# Antibody substitutions against a DUF465 protein

The target is a DUF465 domain-containing protein from Marinicella: MRLSQSEIVQKIAELENEHHELNEVIEVLINLDNIDELKIKRMKKQKLLIKDMLICFENMLIPDIDA

The starting antibody Fv, numbered sequentially along each chain, is: VH: DVQLQESGPGLVKPSQSLSLTCTVTGYSITSLASWNWIRQFPGNELEWMGYIDFDGDISYNPSLKSRISITRDTSKNQFFLQLNPVTTEDTATYYCARLKLSKNILDYWGQGTLVTVSA VL: DIKMTQSPSLMSASPGEKVTMTCSASSSVNEVYWYQQKPRSSPKPWIYLTSNLASGVPARFSGSGSGTSYSLTISSMEAEDAATYYCQQYKGYRLTFGAGTKLEIK

Co-folded model of the target and the binder:
Amino acid sequence: MRLSQSEIVQKIAELENEHHELNEVIEVLINLDNIDELKIKRMKKQKLLIKDMLICFENMLIPDIDA
Amino acid sequence: DVQLQESGPGLVKPSQSLSLTCTVTGYSITSLASWNWIRQFPGNELEWMGYIDFDGDISYNPSLKSRISITRDTSKNQFFLQLNPVTTEDTATYYCARLKLSKNILDYWGQGTLVTVSA
Amino acid sequence: DIKMTQSPSLMSASPGEKVTMTCSASSSVNEVYWYQQKPRSSPKPWIYLTSNLASGVPARFSGSGSGTSYSLTISSMEAEDAATYYCQQYKGYRLTFGAGTKLEIK
């Protein structure tokens, strides 16, 4: 089923929040004495996936040409 | 709203196995968090028992390592505690709790379930 | 394996008094976390990352410390602050709690 424009906007907001939370978690984990480098690497890869998904959803938006 | 609820038998005989379930609603256990078991003894001392995190990675309290197992079922959004064998010294209130990784604090706790180990 | 020692184990304060309780680690830790527990209730997050107040925590609370020595301070005691306070550390993917400080209202 196709997503509506409002559903696309909601998905973008959810992905932006997830990306922000990932950044905060990575920053906390890097500052611990016992850094798990493999876990940090996996989380950085997840951030890249979210960035790619954001591009896809943003490309589904109808541009506002009046603005 | 995130909620955690412990369930399982309240009475267990010595030398047998203690099994508890934590049911999580309002948040996926595969999202960024770790999922912890903590118990509180009758003298109010808290003991962290272990966690399973969003990736399925596990960490245990070394004092329990030979007796503890923590697992999860992501399709039911549940995680589990097994402690085997138990003694009367394992009598405690058992909590499940979420650690919010961005703040590194146990922010949501279940209401707790009392488990009594007696013959 | 890091041990967390809380002091005092029991204290009383009158309304309006300044309250300070301490939490000592057996070796250096990066941050300490505090929980409030009232009778027949689960612990609540209170202070995270040593000095940040959890959501809903009154501004009269503060946390400080570094290395092996940490404290929780109430600038002006109120009756609702009577509770047990636990400190906790997180190092090596393991959590350790202190034994708690029970704070009573006079």

Every structure and binding outcome here is computed, not measured.

## 1. What does an acidic residue do in CDR-H3?

The substitution is S to D at heavy-chain position 102. The starting design has no reliably modelled binding mode, so the serine has no known partners.

Prediction: Affinity falls. The mutant cannot be placed reliably either, leaving no contacts to explain the result. The starting design remains the current lead.

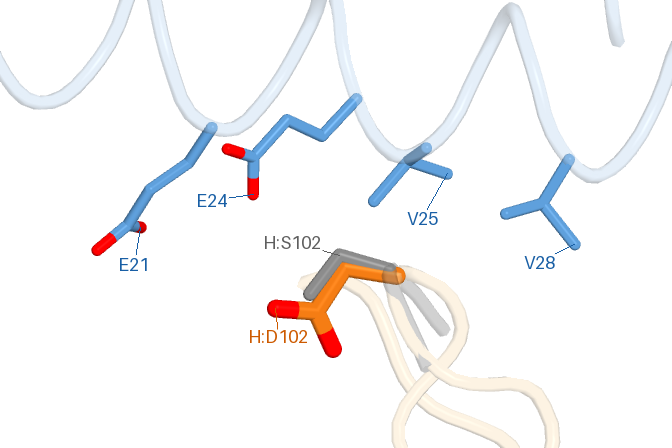
S to D at heavy-chain position 102 with target E21, E24, V25 and V28; close-ups show the old side chain in gray, the new in orange and target residues in blue. The close-ups each come from a single predicted structure, whose polar contacts are dashed; the description keeps to bonds found in a majority of the models.

## 2. Does the length of an acidic side chain matter in CDR-H2?

This mutant changes D to E at heavy-chain position 55, keeping the charge and adding a methylene group. The aspartate's contacts are likewise unknown.

Prediction: The substitution is predicted to boost binding. A defined complex emerges, with heavy-chain E55 forming salt bridges to target K39 and R42. The extra length probably helps the carboxylate reach these basic residues. This mutant becomes the current lead.

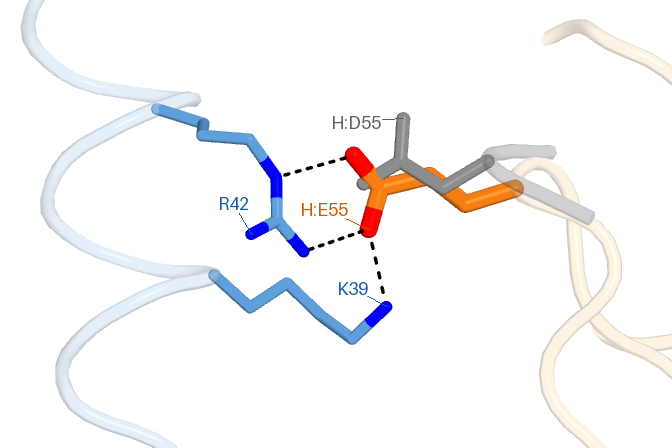
D to E at heavy-chain position 55, with target K39 and R42.

## 3. How does an aromatic ring fare in CDR-L1?

The substitution is N to Y at light-chain position 30. The asparagine hydrogen-bonds to the backbone of target N31 and to target D33.

Prediction: Affinity falls, and the model no longer settles on a binding mode. A bulky, rigid ring may be poorly shaped to replace those polar contacts with the target's loop. The asparagine stays.

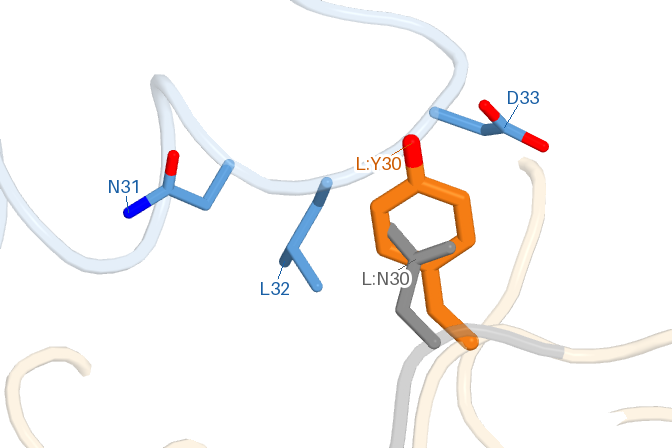
N to Y at light-chain position 30, with target N31, L32 and D33.

## 4. What happens with a smaller, more polar residue in CDR-H2?

Here the change is I to T at heavy-chain position 58. The isoleucine has no consistent contact with the target.

Prediction: Affinity is essentially unchanged. Threonine makes no lasting contact either, which suggests that this side chain lies outside the interface. The current lead keeps its isoleucine.

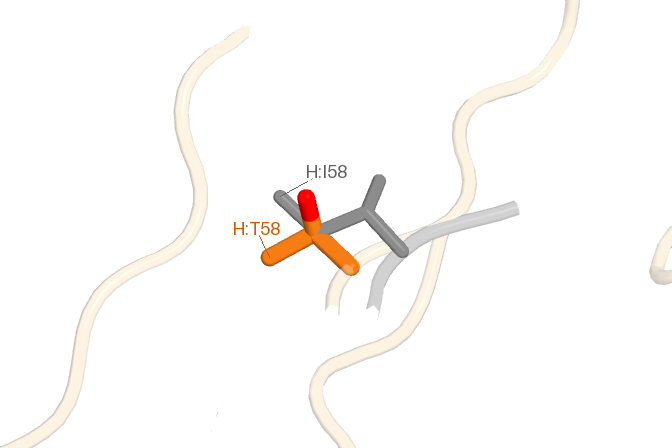
I to T at heavy-chain position 58, with no target residue near enough to draw.

## 5. What comes of trading a charge for a large ring?

This mutant changes D to W at heavy-chain position 53 in CDR-H2. The aspartate forms a salt bridge with target K39.

Prediction: Affinity rises. The tryptophan rests against target L29 and K39, while heavy-chain E55 loses its bridge to K39 but nestles against R42. Light-chain Y93 also loses a hydrogen bond to the backbone of target D36.

Lysine has a long hydrocarbon stem beneath its charge. Covering that stem and a nearby leucine plausibly outweighs the lost polar contacts. The tryptophan is carried forward.

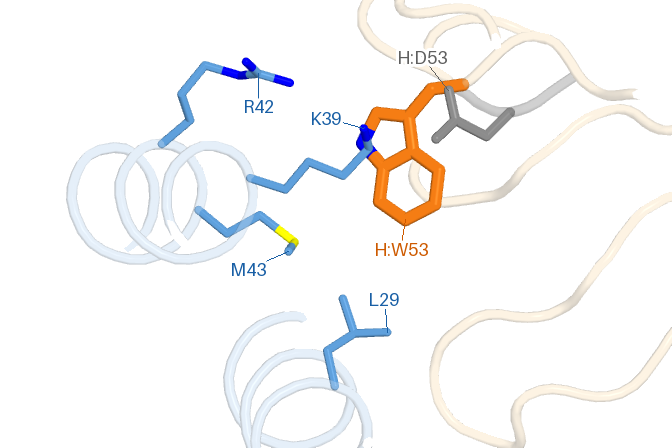
D to W at heavy-chain position 53, with target L29, K39, R42 and M43.

## 6. Does position 55 prefer a charged or a nonpolar side chain?

The substitution is E to L at heavy-chain position 55. The glutamate lies along target R42 and forms a salt bridge with it.

Prediction: Affinity falls sharply. Leucine still touches R42, and its backbone accepts a hydrogen bond from it, but the salt bridge is gone. Given the earlier aspartate, this position seems to need both negative charge and reach. The glutamate stays.

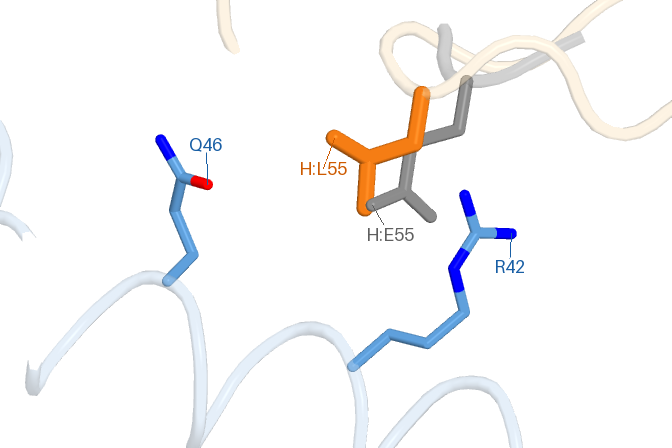
E to L at heavy-chain position 55, with target R42 and Q46.

## 7. What is the effect of a neutral residue at position 57?

This mutant changes D to S at heavy-chain position 57 in CDR-H2. The aspartate sits against target K39 and forms salt bridges with K39 and R42.

Prediction: The change is predicted to diminish binding greatly, and the arrangement of the complex becomes uncertain. A short, neutral serine cannot pair with those positive charges, which is the likely cost. The current lead is unchanged.

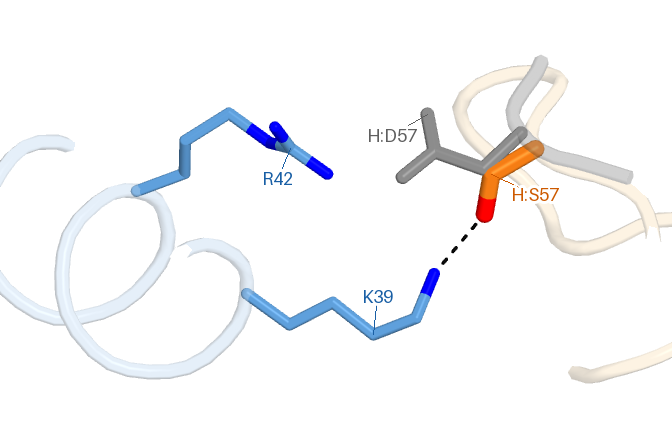
D to S at heavy-chain position 57, with target K39 and R42.

## 8. How does CDR-H2 respond to glycine at position 54?

The substitution is F to G at heavy-chain position 54. The phenyl ring leans on target M43.

Prediction: Affinity falls steeply, with no dependable model of the complex. Methionine's sulfur-containing side chain pairs well with aromatic rings, and glycine offers nothing in the ring's place. Added loop flexibility may also hurt. The phenylalanine is retained.

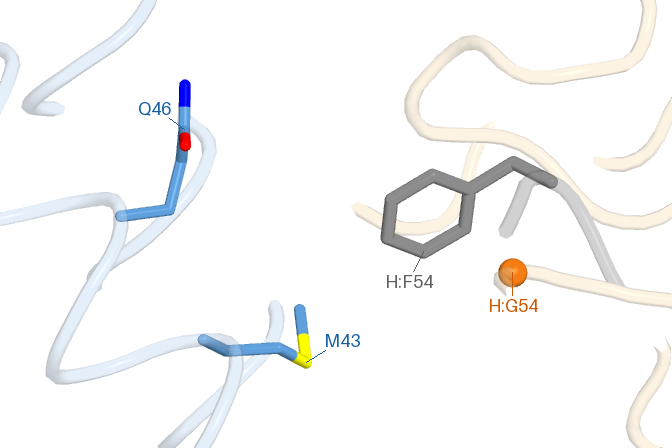
F to G at heavy-chain position 54, with target M43 and Q46.

## 9. What about glycine at the base of the same loop?

Here the change is Y to G at heavy-chain position 51. The tyrosine only grazes target K39.

Prediction: This mutant is predicted to diminish binding severely, and its placement on the target is unresolved. So light a contact does not explain the loss. The ring may instead support neighboring antibody residues. The tyrosine stays.

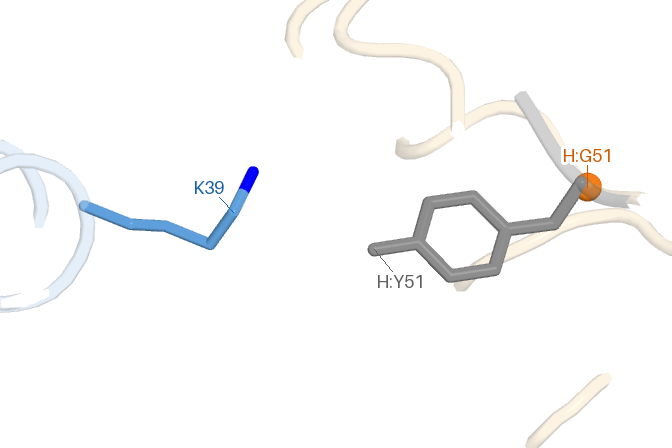
Y to G at heavy-chain position 51, with target K39.

## 10. What does a shorter hydrophobic residue do in CDR-H1?

The substitution is L to V at heavy-chain position 32. The leucine fits against E21, L22 and V25 on a target helix.

Prediction: Affinity falls by a wide margin. Valine keeps E21 and L22 but misses V25. Heavy-chain E55 shifts its packing from target R42 to M43, and heavy-chain S102 gains hydrogen bonds to target E21. Heavy-chain N104 loses target V28, and light-chain Y90 loses target L32.

The shorter side chain seems to fill its site less well and unsettle the wider interface. The current lead keeps leucine.

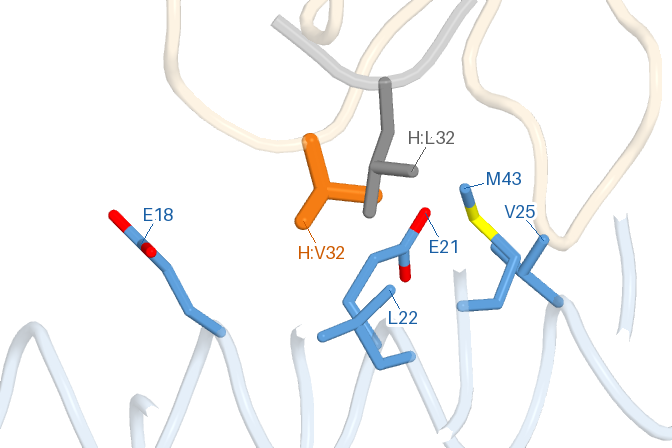
L to V at heavy-chain position 32, with target E18, E21, L22, V25 and M43.

## 11. How do substitutions in CDR-L1 and CDR-L3 act together?

This mutant combines N to K at light-chain position 30 with Y to N at light-chain position 93. The old asparagine hydrogen-bonds to target D33 and the backbone of N31. The tyrosine lies against target L29, D36 and K39.

Prediction: Together they are predicted to boost binding. Light-chain K30 rests against target D33 and hydrogen-bonds to it through its own backbone. Light-chain N93 brushes target N34, I35, D36 and K39, while heavy-chain N104 loses contact with target V28.

Lysine may suit the acidic surroundings, and a smaller residue at 93 may let the target's loop settle closer. Neither is tested alone, so the credit is shared, and both enter the current lead.

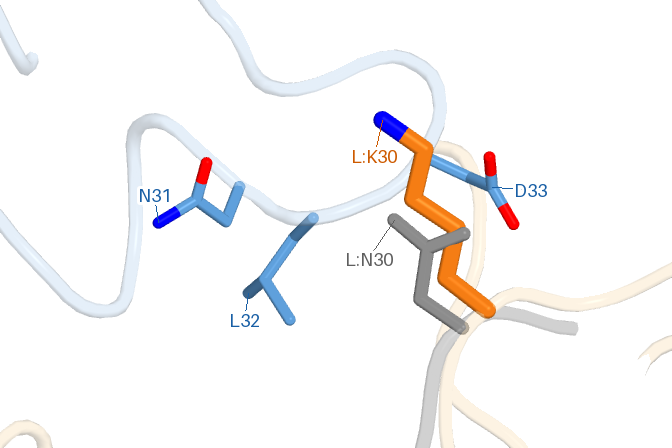
N to K at light-chain position 30, with target N31, L32 and D33.

## 12. What follows from removing a side chain in CDR-H3?

The substitution is S to G at heavy-chain position 102. The serine makes only faint contact with target E24, V25 and V28.

Prediction: Affinity rises. Glycine itself just skims V25 and V28, and the larger shifts occur elsewhere. Heavy-chain W53 moves from target L29 to I35, heavy-chain N104 gains a hydrogen bond to target N34, and light-chain E31 replaces light-chain Y90 against target L32.

Extra room or backbone freedom probably allows a better overall fit. That would also account for the larger aspartate faring worse here, especially near acidic target E24. The glycine is carried forward.

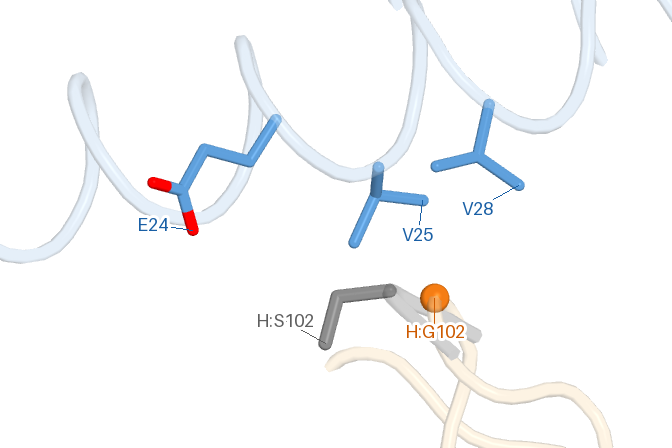
S to G at heavy-chain position 102, with target E24, V25 and V28.

## 13. How does a ring compare with a positive charge in CDR-L3?

This mutant changes K to Y at light-chain position 91. The lysine lies against target D33 and forms a salt bridge with it.

Prediction: Affinity falls dramatically, and no clear binding mode remains. Tyrosine cannot balance the aspartate's charge, so the missing salt bridge is the likeliest cause. The lysine stays.

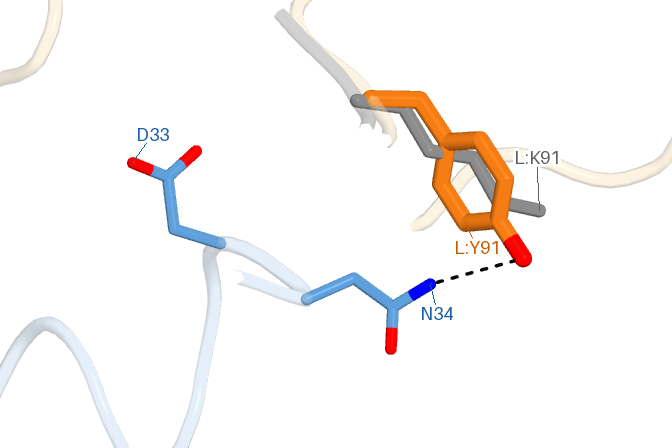
K to Y at light-chain position 91, with target D33 and N34.

## 14. What does a polar side chain do at position 101?

The substitution is L to Q at heavy-chain position 101 in CDR-H3. The leucine makes a hydrophobic contact with target V25.

Prediction: The glutamine is predicted to diminish binding substantially. It touches target L29 instead, while heavy-chain L32 picks up V25. Heavy-chain W53 loses target I35, and heavy-chain E55 loses its packing and salt bridge with target R42.

An amide is probably a poor match for this greasy patch, and the disturbance appears to spread to CDR-H2. The leucine is retained.

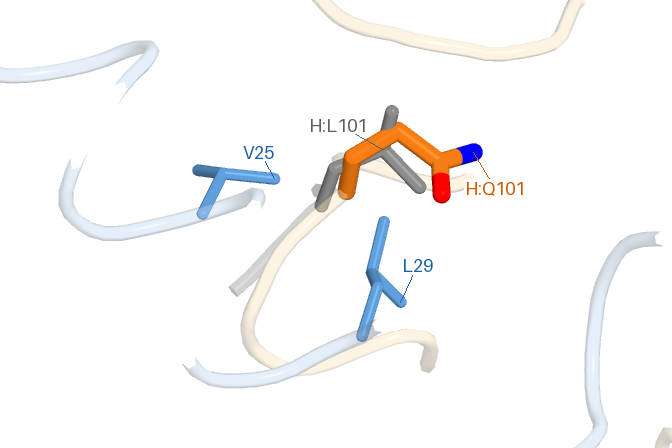
L to Q at heavy-chain position 101, with target V25 and L29.

## 15. How does serine compare with tyrosine at position 51?

Here the change is Y to S at heavy-chain position 51, keeping a hydroxyl without the ring. In the current lead, the tyrosine lightly touches target I35 and K39.

Prediction: Affinity falls heavily, and the antibody cannot be positioned with confidence. Serine and glycine both fare poorly here, which points to a supporting role for the ring's bulk, though the contacts cannot confirm it. The tyrosine stays.

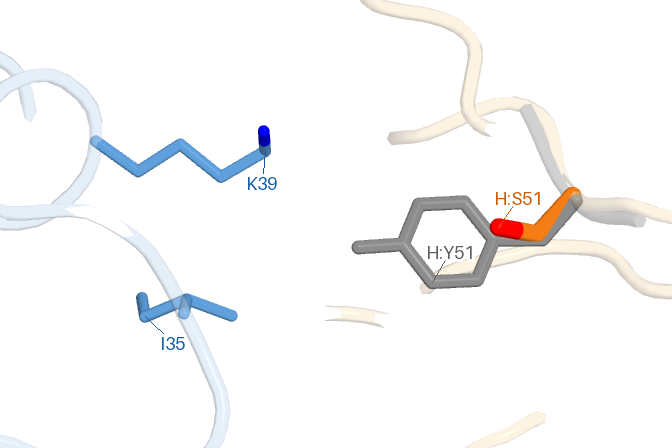
Y to S at heavy-chain position 51, laid onto the earlier design's pose, with target I35 and K39.

## 16. What is the effect of a larger residue at position 101?

This mutant changes L to Y at heavy-chain position 101, where the leucine sits against target V25.

Prediction: Tyrosine is predicted to diminish binding markedly, leaving the complex poorly defined. Alongside the glutamine result, this suggests that the site prefers a compact, fully nonpolar side chain. The current lead is unchanged.

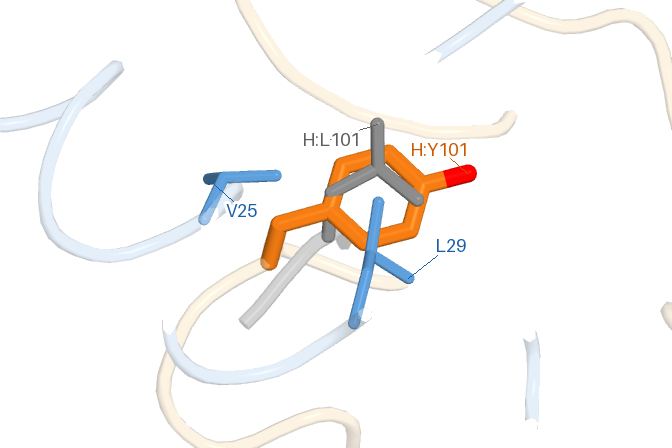
L to Y at heavy-chain position 101, with target V25 and L29.

## 17. How do substitutions in CDR-H1 and CDR-H2 combine?

The substitutions are L to I at heavy-chain position 32 and W to E at heavy-chain position 53. The leucine now touches target E21 and L22, and the tryptophan covers target I35 and K39.

Prediction: Affinity falls far below that of the current lead, with no trustworthy binding mode. Isoleucine branches near the backbone, like the disfavored valine, while glutamate replaces a broad ring with an acid resembling the original aspartate. Either or both could be responsible, and neither is kept.

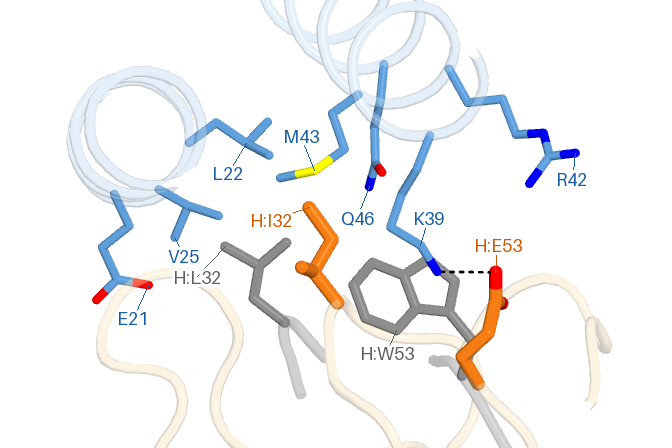
L to I at heavy-chain position 32 and W to E at heavy-chain position 53, with target E21, L22, V25, K39, R42, M43 and Q46.

## 18. What does a small, neutral residue do at position 53?

The substitution is W to S at heavy-chain position 53, where the ring spans target I35 and K39.

Prediction: Affinity falls sharply, and the model cannot seat the antibody reliably. Aspartate and serine both trail tryptophan, so broad nonpolar contact seems to matter more here than polar pairing. The tryptophan stays.

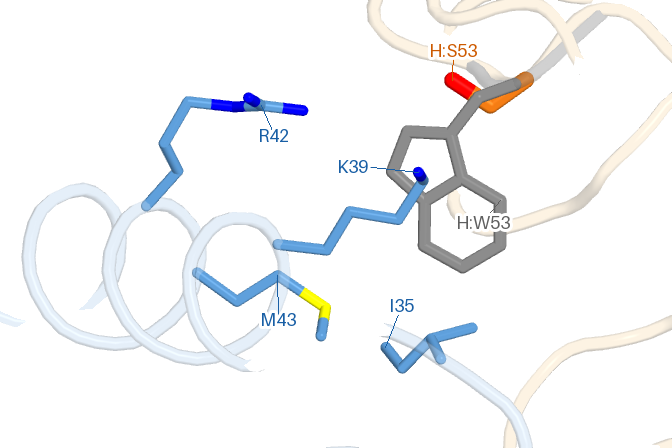
W to S at heavy-chain position 53, laid onto the earlier design's pose, with target I35, K39, R42 and M43.

## The resulting design

The best design is mutant 12: VH: DVQLQESGPGLVKPSQSLSLTCTVTGYSITSLASWNWIRQFPGNELEWMGYIWFEGDISYNPSLKSRISITRDTSKNQFFLQLNPVTTEDTATYYCARLKLGKNILDYWGQGTLVTVSA VL: DIKMTQSPSLMSASPGEKVTMTCSASSSVKEVYWYQQKPRSSPKPWIYLTSNLASGVPARFSGSGSGTSYSLTISSMEAEDAATYYCQQYKGNRLTFGAGTKLEIK

It carries D to W at position 53, D to E at 55 and S to G at 102 in the heavy chain, plus N to K at 30 and Y to N at 93 in the light chain. Its predicted affinity is far above the starting design's, and its interface is modelled with confidence.

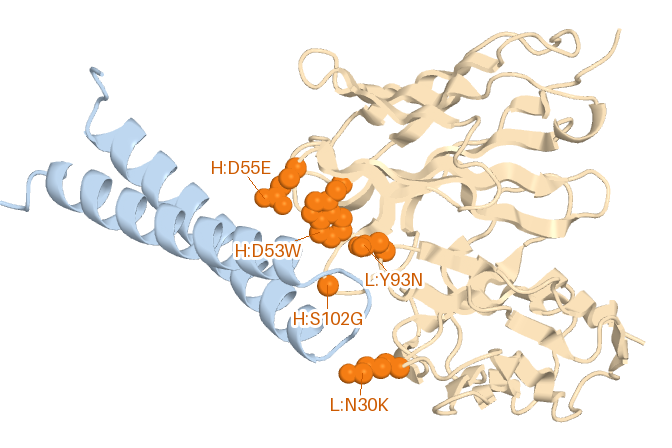
The final complex, with the target in pale blue, the antibody in pale orange and side chains that differ from the start as orange spheres.

## What this target wants from a binder

Around target K39 and R42, the predictions favor acidic residues flanked by aromatic rings. Heavy-chain E55 pairs with R42, and heavy-chain D57 with both. Heavy-chain W53 covers target I35 and K39, heavy-chain F54 meets target M43, and heavy-chain Y51 appears to provide support.

Along the target helix bearing E21, L22 and V25, they favor leucines at heavy-chain positions 32 and 101, with glycine at 102.

At the target loop from L32 to D36, they favor positive charge and hydrogen bonding. Light-chain K91 forms a salt bridge with target D33, with light-chain K30 alongside. Light-chain Y90, G92 and N93 hydrogen-bond to the loop through their backbones, N93 also bonds to target D36 and K39, and light-chain E31 and heavy-chain N104 engage target N34.

The predictions argue against neutralizing heavy-chain positions 55 or 57, shrinking the rings at 51, 53 or 54, shortening the leucine at 32, or putting a polar or bulky residue at 101. In the light chain, they disfavor tyrosine at positions 30 and 91.